The target is a bacterial polymerase beta nucleotidyltransferase domain-containing protein.

Target sequence: MKYGLKSIHISKINKVFSEYSQIQKVVLYGSRAKGNFKNGSDIDLTMYGENLELGLLFKIENKLDDLLLAYTIDLSIFNNIDNKSLIEHINRVGICFYTKKRE

Starting nanobody: DVQLVESGGGLVQAGGSLRLSCAASGFTSNAYIEYWGRQAPGKGREWVSGILHNGSDIAYASSVKGRFTISRDNAKNTLYLQMNNLKPEDTALYYCARKELGIPRRTYWGQGTQVTVSS

This is the structural model for those sequences.
């Protein structure tokens, strides 16, 4: 288990991200990144990349919902975040959850 | 403290129009995504349209593109969905949602408003 998540579930989530070449990386933050999560804690993820548009976000959320996992995934596009304290939190505690495979 | 309340649903004949409203109250954040989803009887939830808080990015599901228009009145803190050329397959419970991009990160949901399109 990593971040309170089974490895098979992490693999299923990352397989969804791997289908979209626009995604350069995905960062985990919040309680699961800090290690003070509870069983019902959200999986807080934010995507980095070029040309990440809102339609892509919704398409990815639908695919993650189709996995029928027992977790609530809170997904965002990092460049849409303009709250300074949230950006600072992500930069300070964020853990790389997914990175695009090169070549 | 925070609340999303949908209105404007109803019964309409095919080819007709409806305008949905979602009044937001109690929110203090400046960074968020607001969107409309729908759920037909016996089917899963489907996203319909979304808008970034500053209006710079708008998305539509392919099934509604060209017929539906999302917009926001910042002064009234209200999200709209103009639905034109309605079809029987648009029949669903329409709900608004707000994804906060601040701290804490949360998604809030309204209870929904029913749209029924008769042939």
């Amino acid at each position: 288990m990593k971040y309170g998540l089974k490895s098979i579930h992490i693999s299923k989530i990352n397989k969804v991200f791997s289908e979209y070449s626009q995604i350069q990386k995905v960062v985990l933050y919040g309680s699961r990144a800090k290690g003070n999560f509870k069983n019902g804690s959200d999986i807080d993820l934010t995507m980095y990349g070029e040309n990440l548009e809102l339609g892509l976000l919704f398409k990815i959320e639908n695919k993650l919902d189709d996995l029928l996992l027992a977790y609530t995934i809170d997904l965002s596009i990092f460049n849409n975040i303009d709250n300074k304290s949230l950006i600072e939190h992500i930069n300070r505690v964020g853990i790389c959850f997914y990175t695009k495979k090169r070549e | 403290d925070v609340q999303l309340v949908e209105s404007g649903g109803g019964l309409v004949q095919a080819g007709g129009s409806l305008r949905l409203s979602c009044a937001a109250s109690g929110f203090t954040s400046n960074a968020y995504i607001e969107y409309w989803g729908r759920q037909a009887p016996g089917k899963g939830r489907e996203w319909v349209s979304g808008i970034l808080h500053n209006g710079s990015d708008i998305a539509y599901a392919s099934s509604v593109k060209g017929r539906f228009t999302i917009s926001r009145d910042n002064a009234k803190n209200t999200l709209y969905l103009q639905m034109n050329n309605l079809k029987p397959e648009d029949t669903a419970l329409y709900y608004c949602a707000r994804k906060e991009l601040g701290i804490p990160r949360r998604t809030y949901w309204g209870q929904g408003t029913q749209v029924t399109v008769s042939s």

All structures and binding effects here are model predictions rather than measurements, so experiments could show something different.

The first trial is D57W, in the nanobody's CDR2 (numbering is sequential along each chain). Asp57 lies against the target's Leu54 and hydrogen bonds to its backbone. Computed binding goes down, and the starting sequence remains the working design. The variant cannot be placed reliably on the target, but a likely problem is that tryptophan is much bulkier and cannot accept a hydrogen bond as aspartate does.

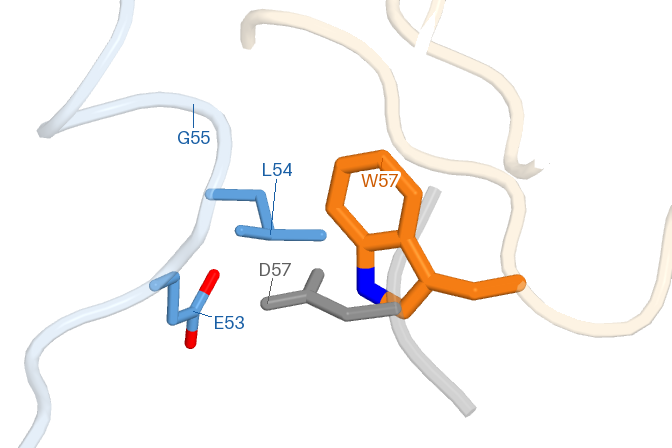
D57W beside target Glu53, Leu54 and Gly55, with the old side chain in gray, the new one in orange and target residues in blue. Throughout, dashed lines are the polar contacts of just the one model drawn; a bond that most other predictions lack is treated as absent in the text.

G50W changes a CDR2 glycine that only grazes the target's Leu54 and Phe58. It comes out far behind in the prediction, with no dependable binding geometry. Tryptophan might seem a good match for those hydrophobic residues, but there is probably no room for it. A glycine with little contact may be what lets the two surfaces approach closely.

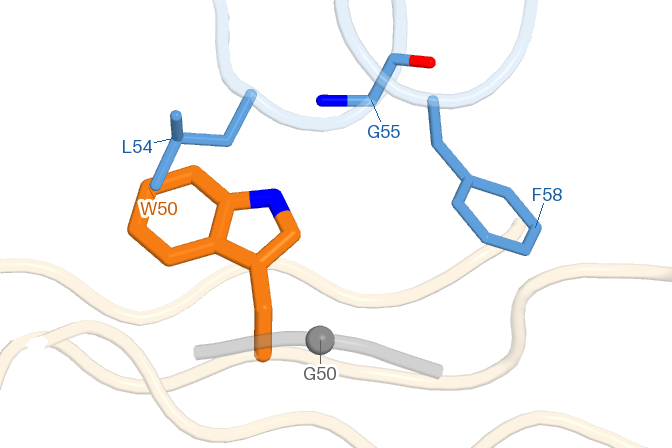
G50W with target Leu54, Gly55 and Phe58.

Next is L52T, also in CDR2, where the binder's leucine makes light contact with target Leu54 and Asn80. Computed binding goes down. The modelled complex is too uncertain to read contacts from, though the shorter, more polar threonine may leave a gap that leucine fills.

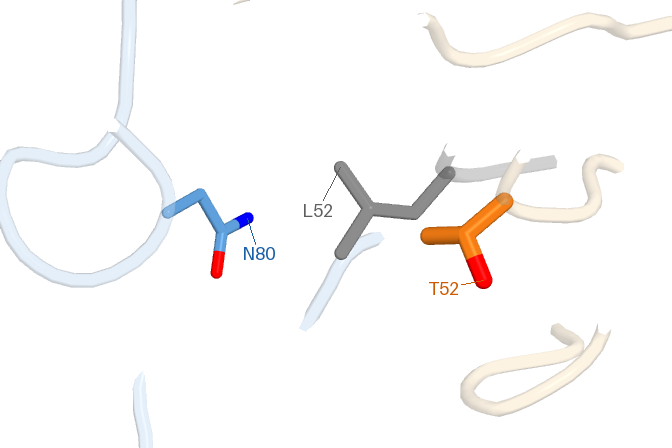
L52T near target Asn80.

D57E lengthens the aspartate that holds the backbone of target Leu54 by one methylene. Computed binding is essentially unchanged, and the edit is not kept. Glutamate makes the same hydrogen bond and still rests on Leu54, which suggests that the site can absorb a little extra length without rewarding it.

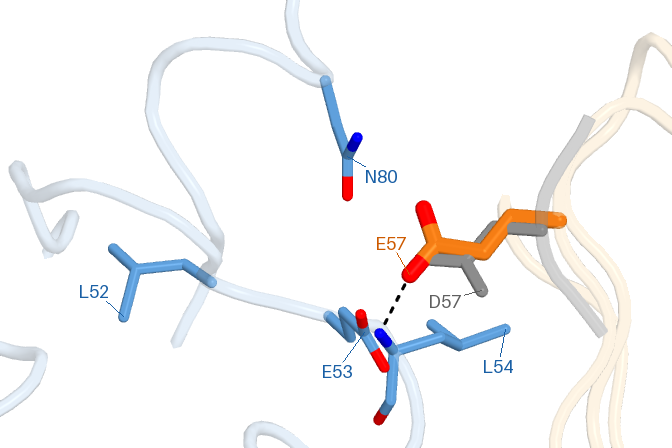
D57E among target Leu52, Glu53, Leu54 and Asn80.

L52H puts an imidazole ring in place of the binder leucine that brushes target Leu54 and Asn80. This variant comes out behind in the prediction and has no well-defined placement. Histidine could in principle hydrogen bond to asparagine, but leucine's nonpolar shape appears to be worth more here.

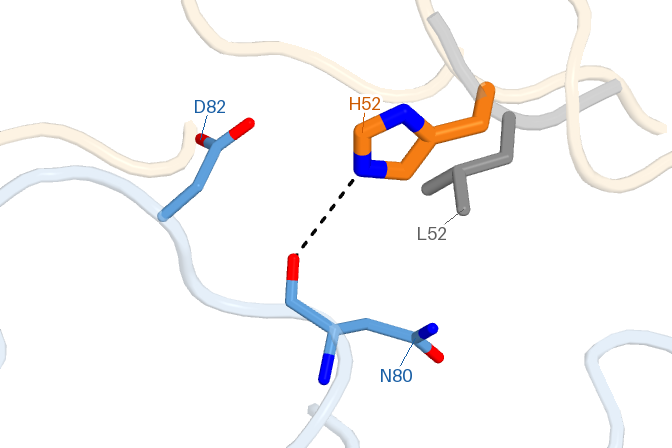
L52H with target Asn80 and Asp82.

A59V adds two methyl groups to a CDR2 alanine that sits against target Leu54 and Phe58. The result is that computed binding goes down, and the arrangement of the complex becomes uncertain. Alanine may already fill the available space, leaving a branched side chain to crowd its neighbors.

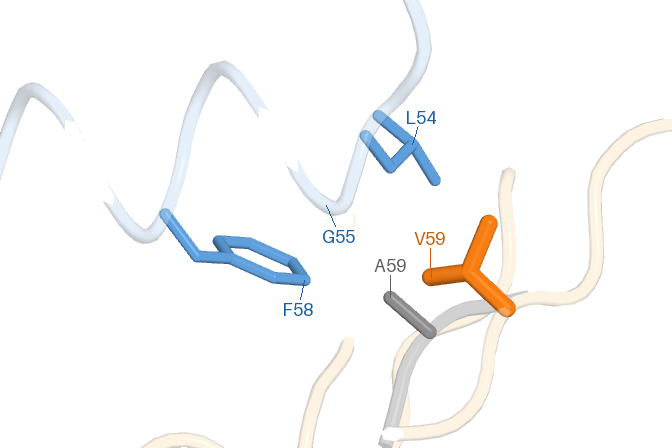
A59V facing target Leu54, Gly55 and Phe58.

In CDR3, R106G removes a side chain from a residue that has only marginal contact with target Asp74. Computed binding goes up, and the edit enters the working design. Gly106 has just as little contact with Asp74, but the neighboring binder residue Arg105 now packs against target Asp44 and forms a salt bridge with it, while giving up a hydrogen bond to target Ser76. The benefit therefore seems indirect, perhaps because glycine's flexibility lets the loop settle more comfortably.

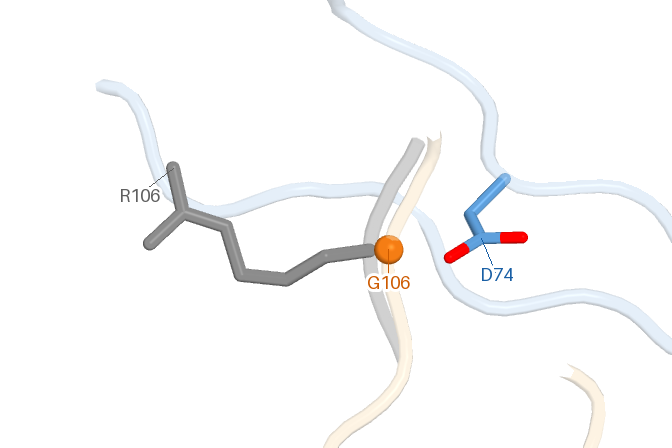
R106G next to target Asp74.

A59V is then tried with Gly106 in place, again replacing the alanine that meets target Leu54 and Phe58. It comes out behind the working design in the prediction. Valine keeps both contacts and also reaches target Gly55, yet binder Arg105 loses its salt bridge to target Asp74. The extra bulk may shift the nanobody enough that a local gain costs an interaction elsewhere.

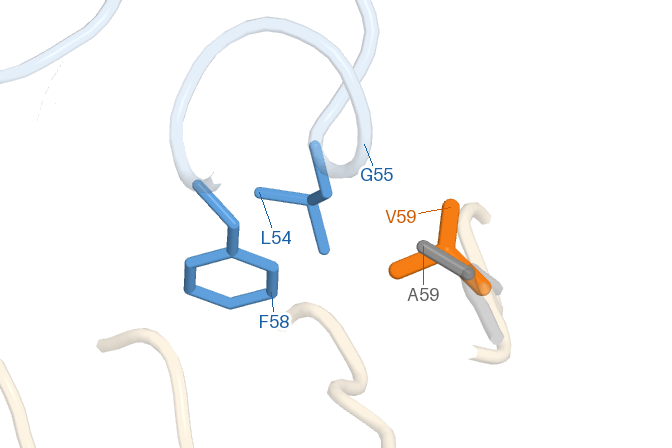
A59V in the Gly106 background, with target Leu54, Gly55 and Phe58.

L52D introduces a negative charge at the binder's Leu52, which in the working design rests against target Asn80. Computed binding goes down sharply, and no trustworthy complex emerges. Partly burying a carboxylate is costly, which could explain why this loss is larger than those with threonine or histidine. All three results fit a preference for a nonpolar side chain.

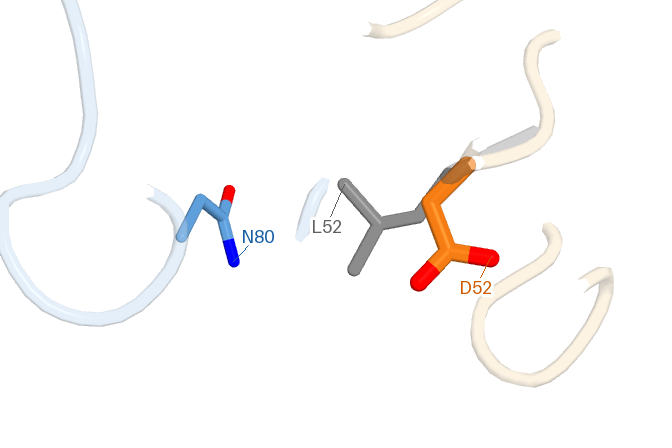
L52D near target Asn80, with the variant laid onto the earlier design's pose.

H53W enlarges a CDR2 histidine that just skims target Asn80 and Asp82. The prediction puts it level with the working design, so histidine stays. Tryptophan does lie more fully against both residues, but covering polar side chains with a large ring probably brings little hydrophobic benefit.

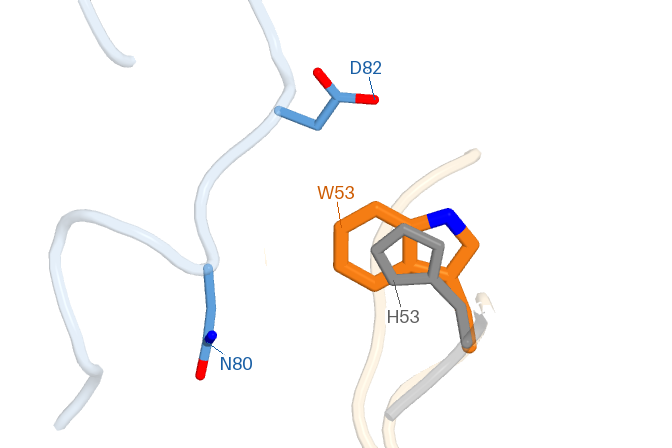
H53W alongside target Asn80 and Asp82.

H53Y replaces the same histidine, with its faint contacts to target Asn80 and Asp82. Computed binding again holds steady, and the edit is set aside. Tyrosine donates a hydrogen bond to Asp82, but that bond may do little more than replace one to water.

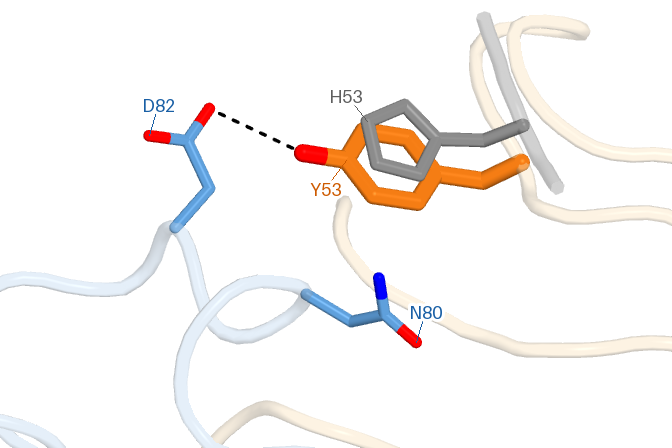
H53Y alongside target Asn80 and Asp82.

Over in CDR1, I33T alters an isoleucine that presses on target Leu54. The variant comes out far behind in the prediction, and its contacts cannot be assigned with confidence. Threonine keeps the branching of isoleucine but is smaller and carries a hydroxyl, so the likely cost is lost hydrophobic packing against the leucine.

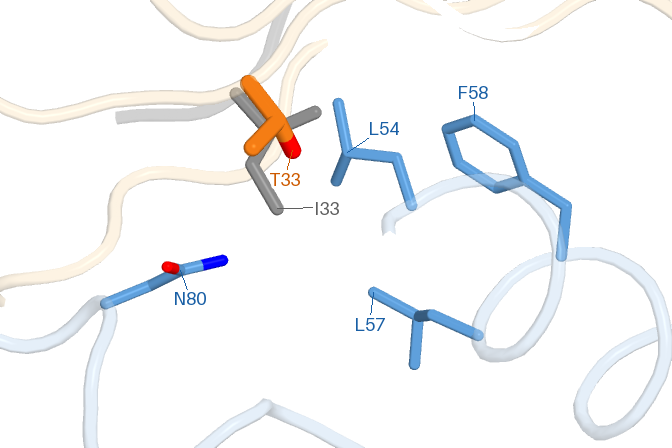
I33T with target Leu54, Leu57, Phe58 and Asn80.

G102F adds an aromatic ring to a CDR3 glycine lying just within reach of target Asn83 and Leu86. Computed binding goes down steeply, leaving no reliable bound structure. The ring may collide with the target, or the loop may need a backbone shape that favors glycine. Either could dislodge the flanking binder residues Leu101 and Ile103, which both contact the target.

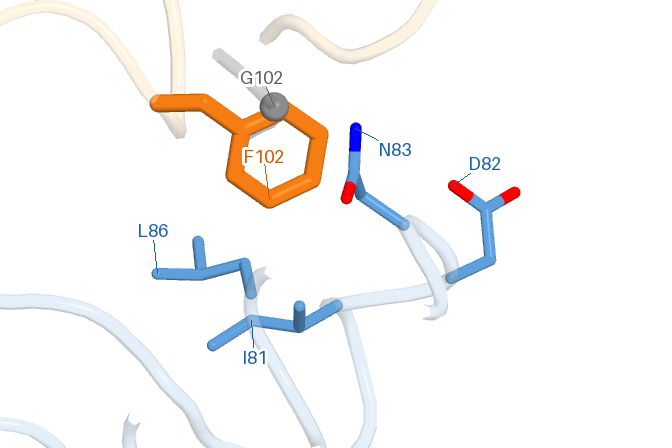
G102F amid target Ile81, Asp82, Asn83 and Leu86.

D57N swaps the aspartate bonded to the backbone of target Leu54 for its neutral counterpart. There is no real change in computed binding, and Asp57 is retained. Asparagine still leans on Leu54, although the hydrogen bond is absent. Neither the charge nor that bond seems essential, then, which makes bulk the likelier explanation for the tryptophan result.

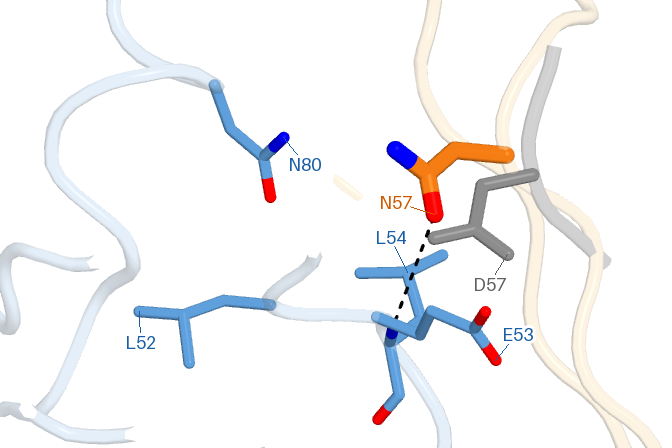
D57N among target Leu52, Glu53, Leu54 and Asn80.

R105T shortens a CDR3 arginine that contacts target Tyr29, Asp44 and Leu86 and forms salt bridges with Asp44 and Asp74. It comes out ahead in the prediction and joins R106G in the working design. Of those contacts, threonine keeps only Leu86, but the backbone of binder Gly106 now hydrogen bonds to target Asp74. Possibly the smaller residue lets the loop sit closer, while the salt bridges were worth little after the cost of desolvating and immobilizing an arginine.

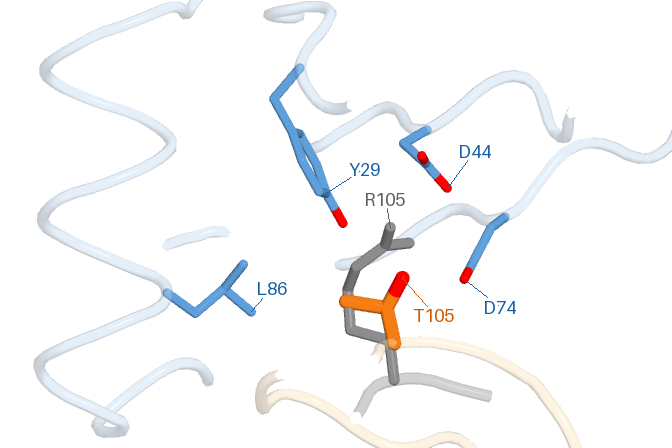
R105T with target Tyr29, Asp44, Asp74 and Leu86.

D57Y puts tyrosine where the binder's aspartate touches target Leu54 and bonds to its backbone. Computed binding goes down by a wide margin, and the variant finds no convincing position on the target. With glutamate and asparagine tolerated and both aromatics penalized, the site appears to lack room for a large, rigid ring.

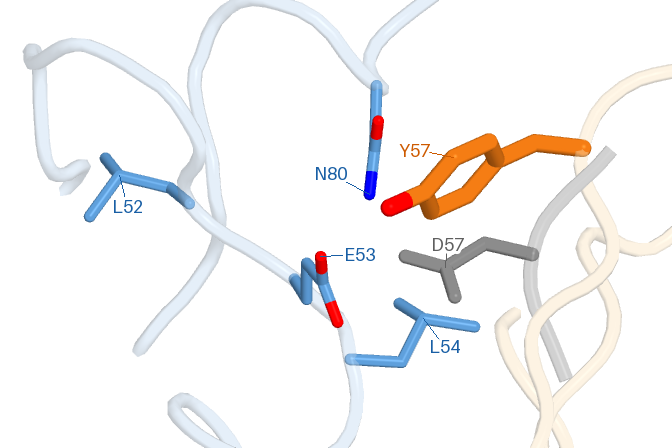
D57Y among target Leu52, Glu53, Leu54 and Asn80.

A31S adds a hydroxyl to a CDR1 alanine that scarcely reaches target Asp82 and Asn83. Computed binding goes up, and the edit is kept. Ser31 hydrogen bonds to Asp82, and it probably helps because it supplies a donor with almost no added bulk. The contacts alone do not explain why this bond pays off when the one from Tyr53 does not.

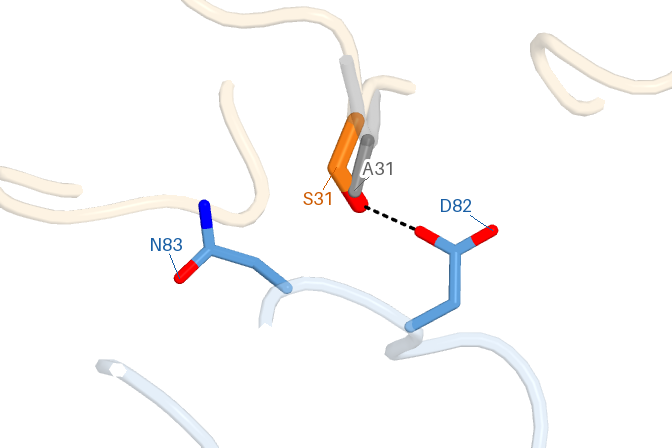
A31S beside target Asp82 and Asn83.

The best design overall is A31S+R105T+R106G, which comes out far ahead of the start in the prediction and has a confidently modelled interface.

Final nanobody: DVQLVESGGGLVQAGGSLRLSCAASGFTSNSYIEYWGRQAPGKGREWVSGILHNGSDIAYASSVKGRFTISRDNAKNTLYLQMNNLKPEDTALYYCARKELGIPTGTYWGQGTQVTVSS

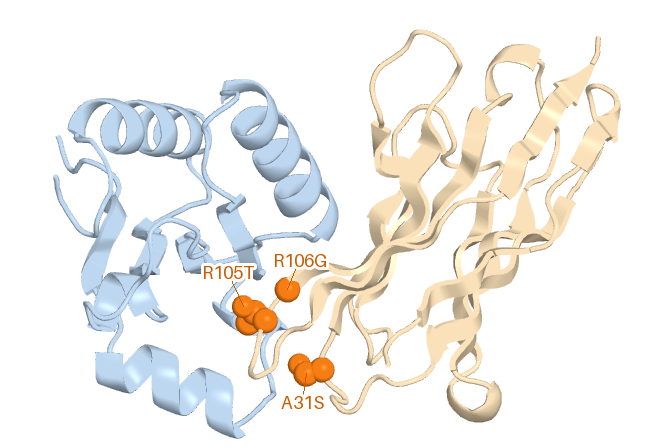
The whole final complex, with the target in pale blue, the binder in pale orange and the side chains that differ from the start as orange spheres.

Against this target, the predictions favor a close hydrophobic fit around its helical residues Leu54, Gly55 and Phe58, supplied by binder Ile33, Tyr35, Trp47 and Ala59. Binder position 33 does much better with isoleucine than threonine, positions 50 and 59 prefer to stay small, and position 57 accepts a modest polar residue such as aspartate, glutamate or asparagine. Nonpolar Leu52 and Leu101 of the binder cover target Asn80, while binder Ile103 meets target Ser85 and Leu86.

Among the polar contacts, binder Lys99 forms salt bridges with target Glu61 and Asp74 and a hydrogen bond to the Leu75 backbone. Like Tyr35, Trp47, Leu101 and Ile103, it is never edited, so its role is inferred from structure alone. Further along CDR3, the predictions prefer compact Thr105 and Gly106 to arginines, and both hydrogen bond to target Asp74 in the final model. Target Asp82 takes hydrogen bonds from binder Ser31 and His53, with a small hydroxyl favored at position 31 and other aromatic rings tolerated at 53.

The binder edits to avoid, as far as computed binding goes, are large aromatics at positions 50, 57 and 102, valine at 59, and polar or charged replacements at 33 and 52. More contact does not by itself raise predicted affinity here, so judge each side chain by whether it fits and by what happens to the rest of the interface.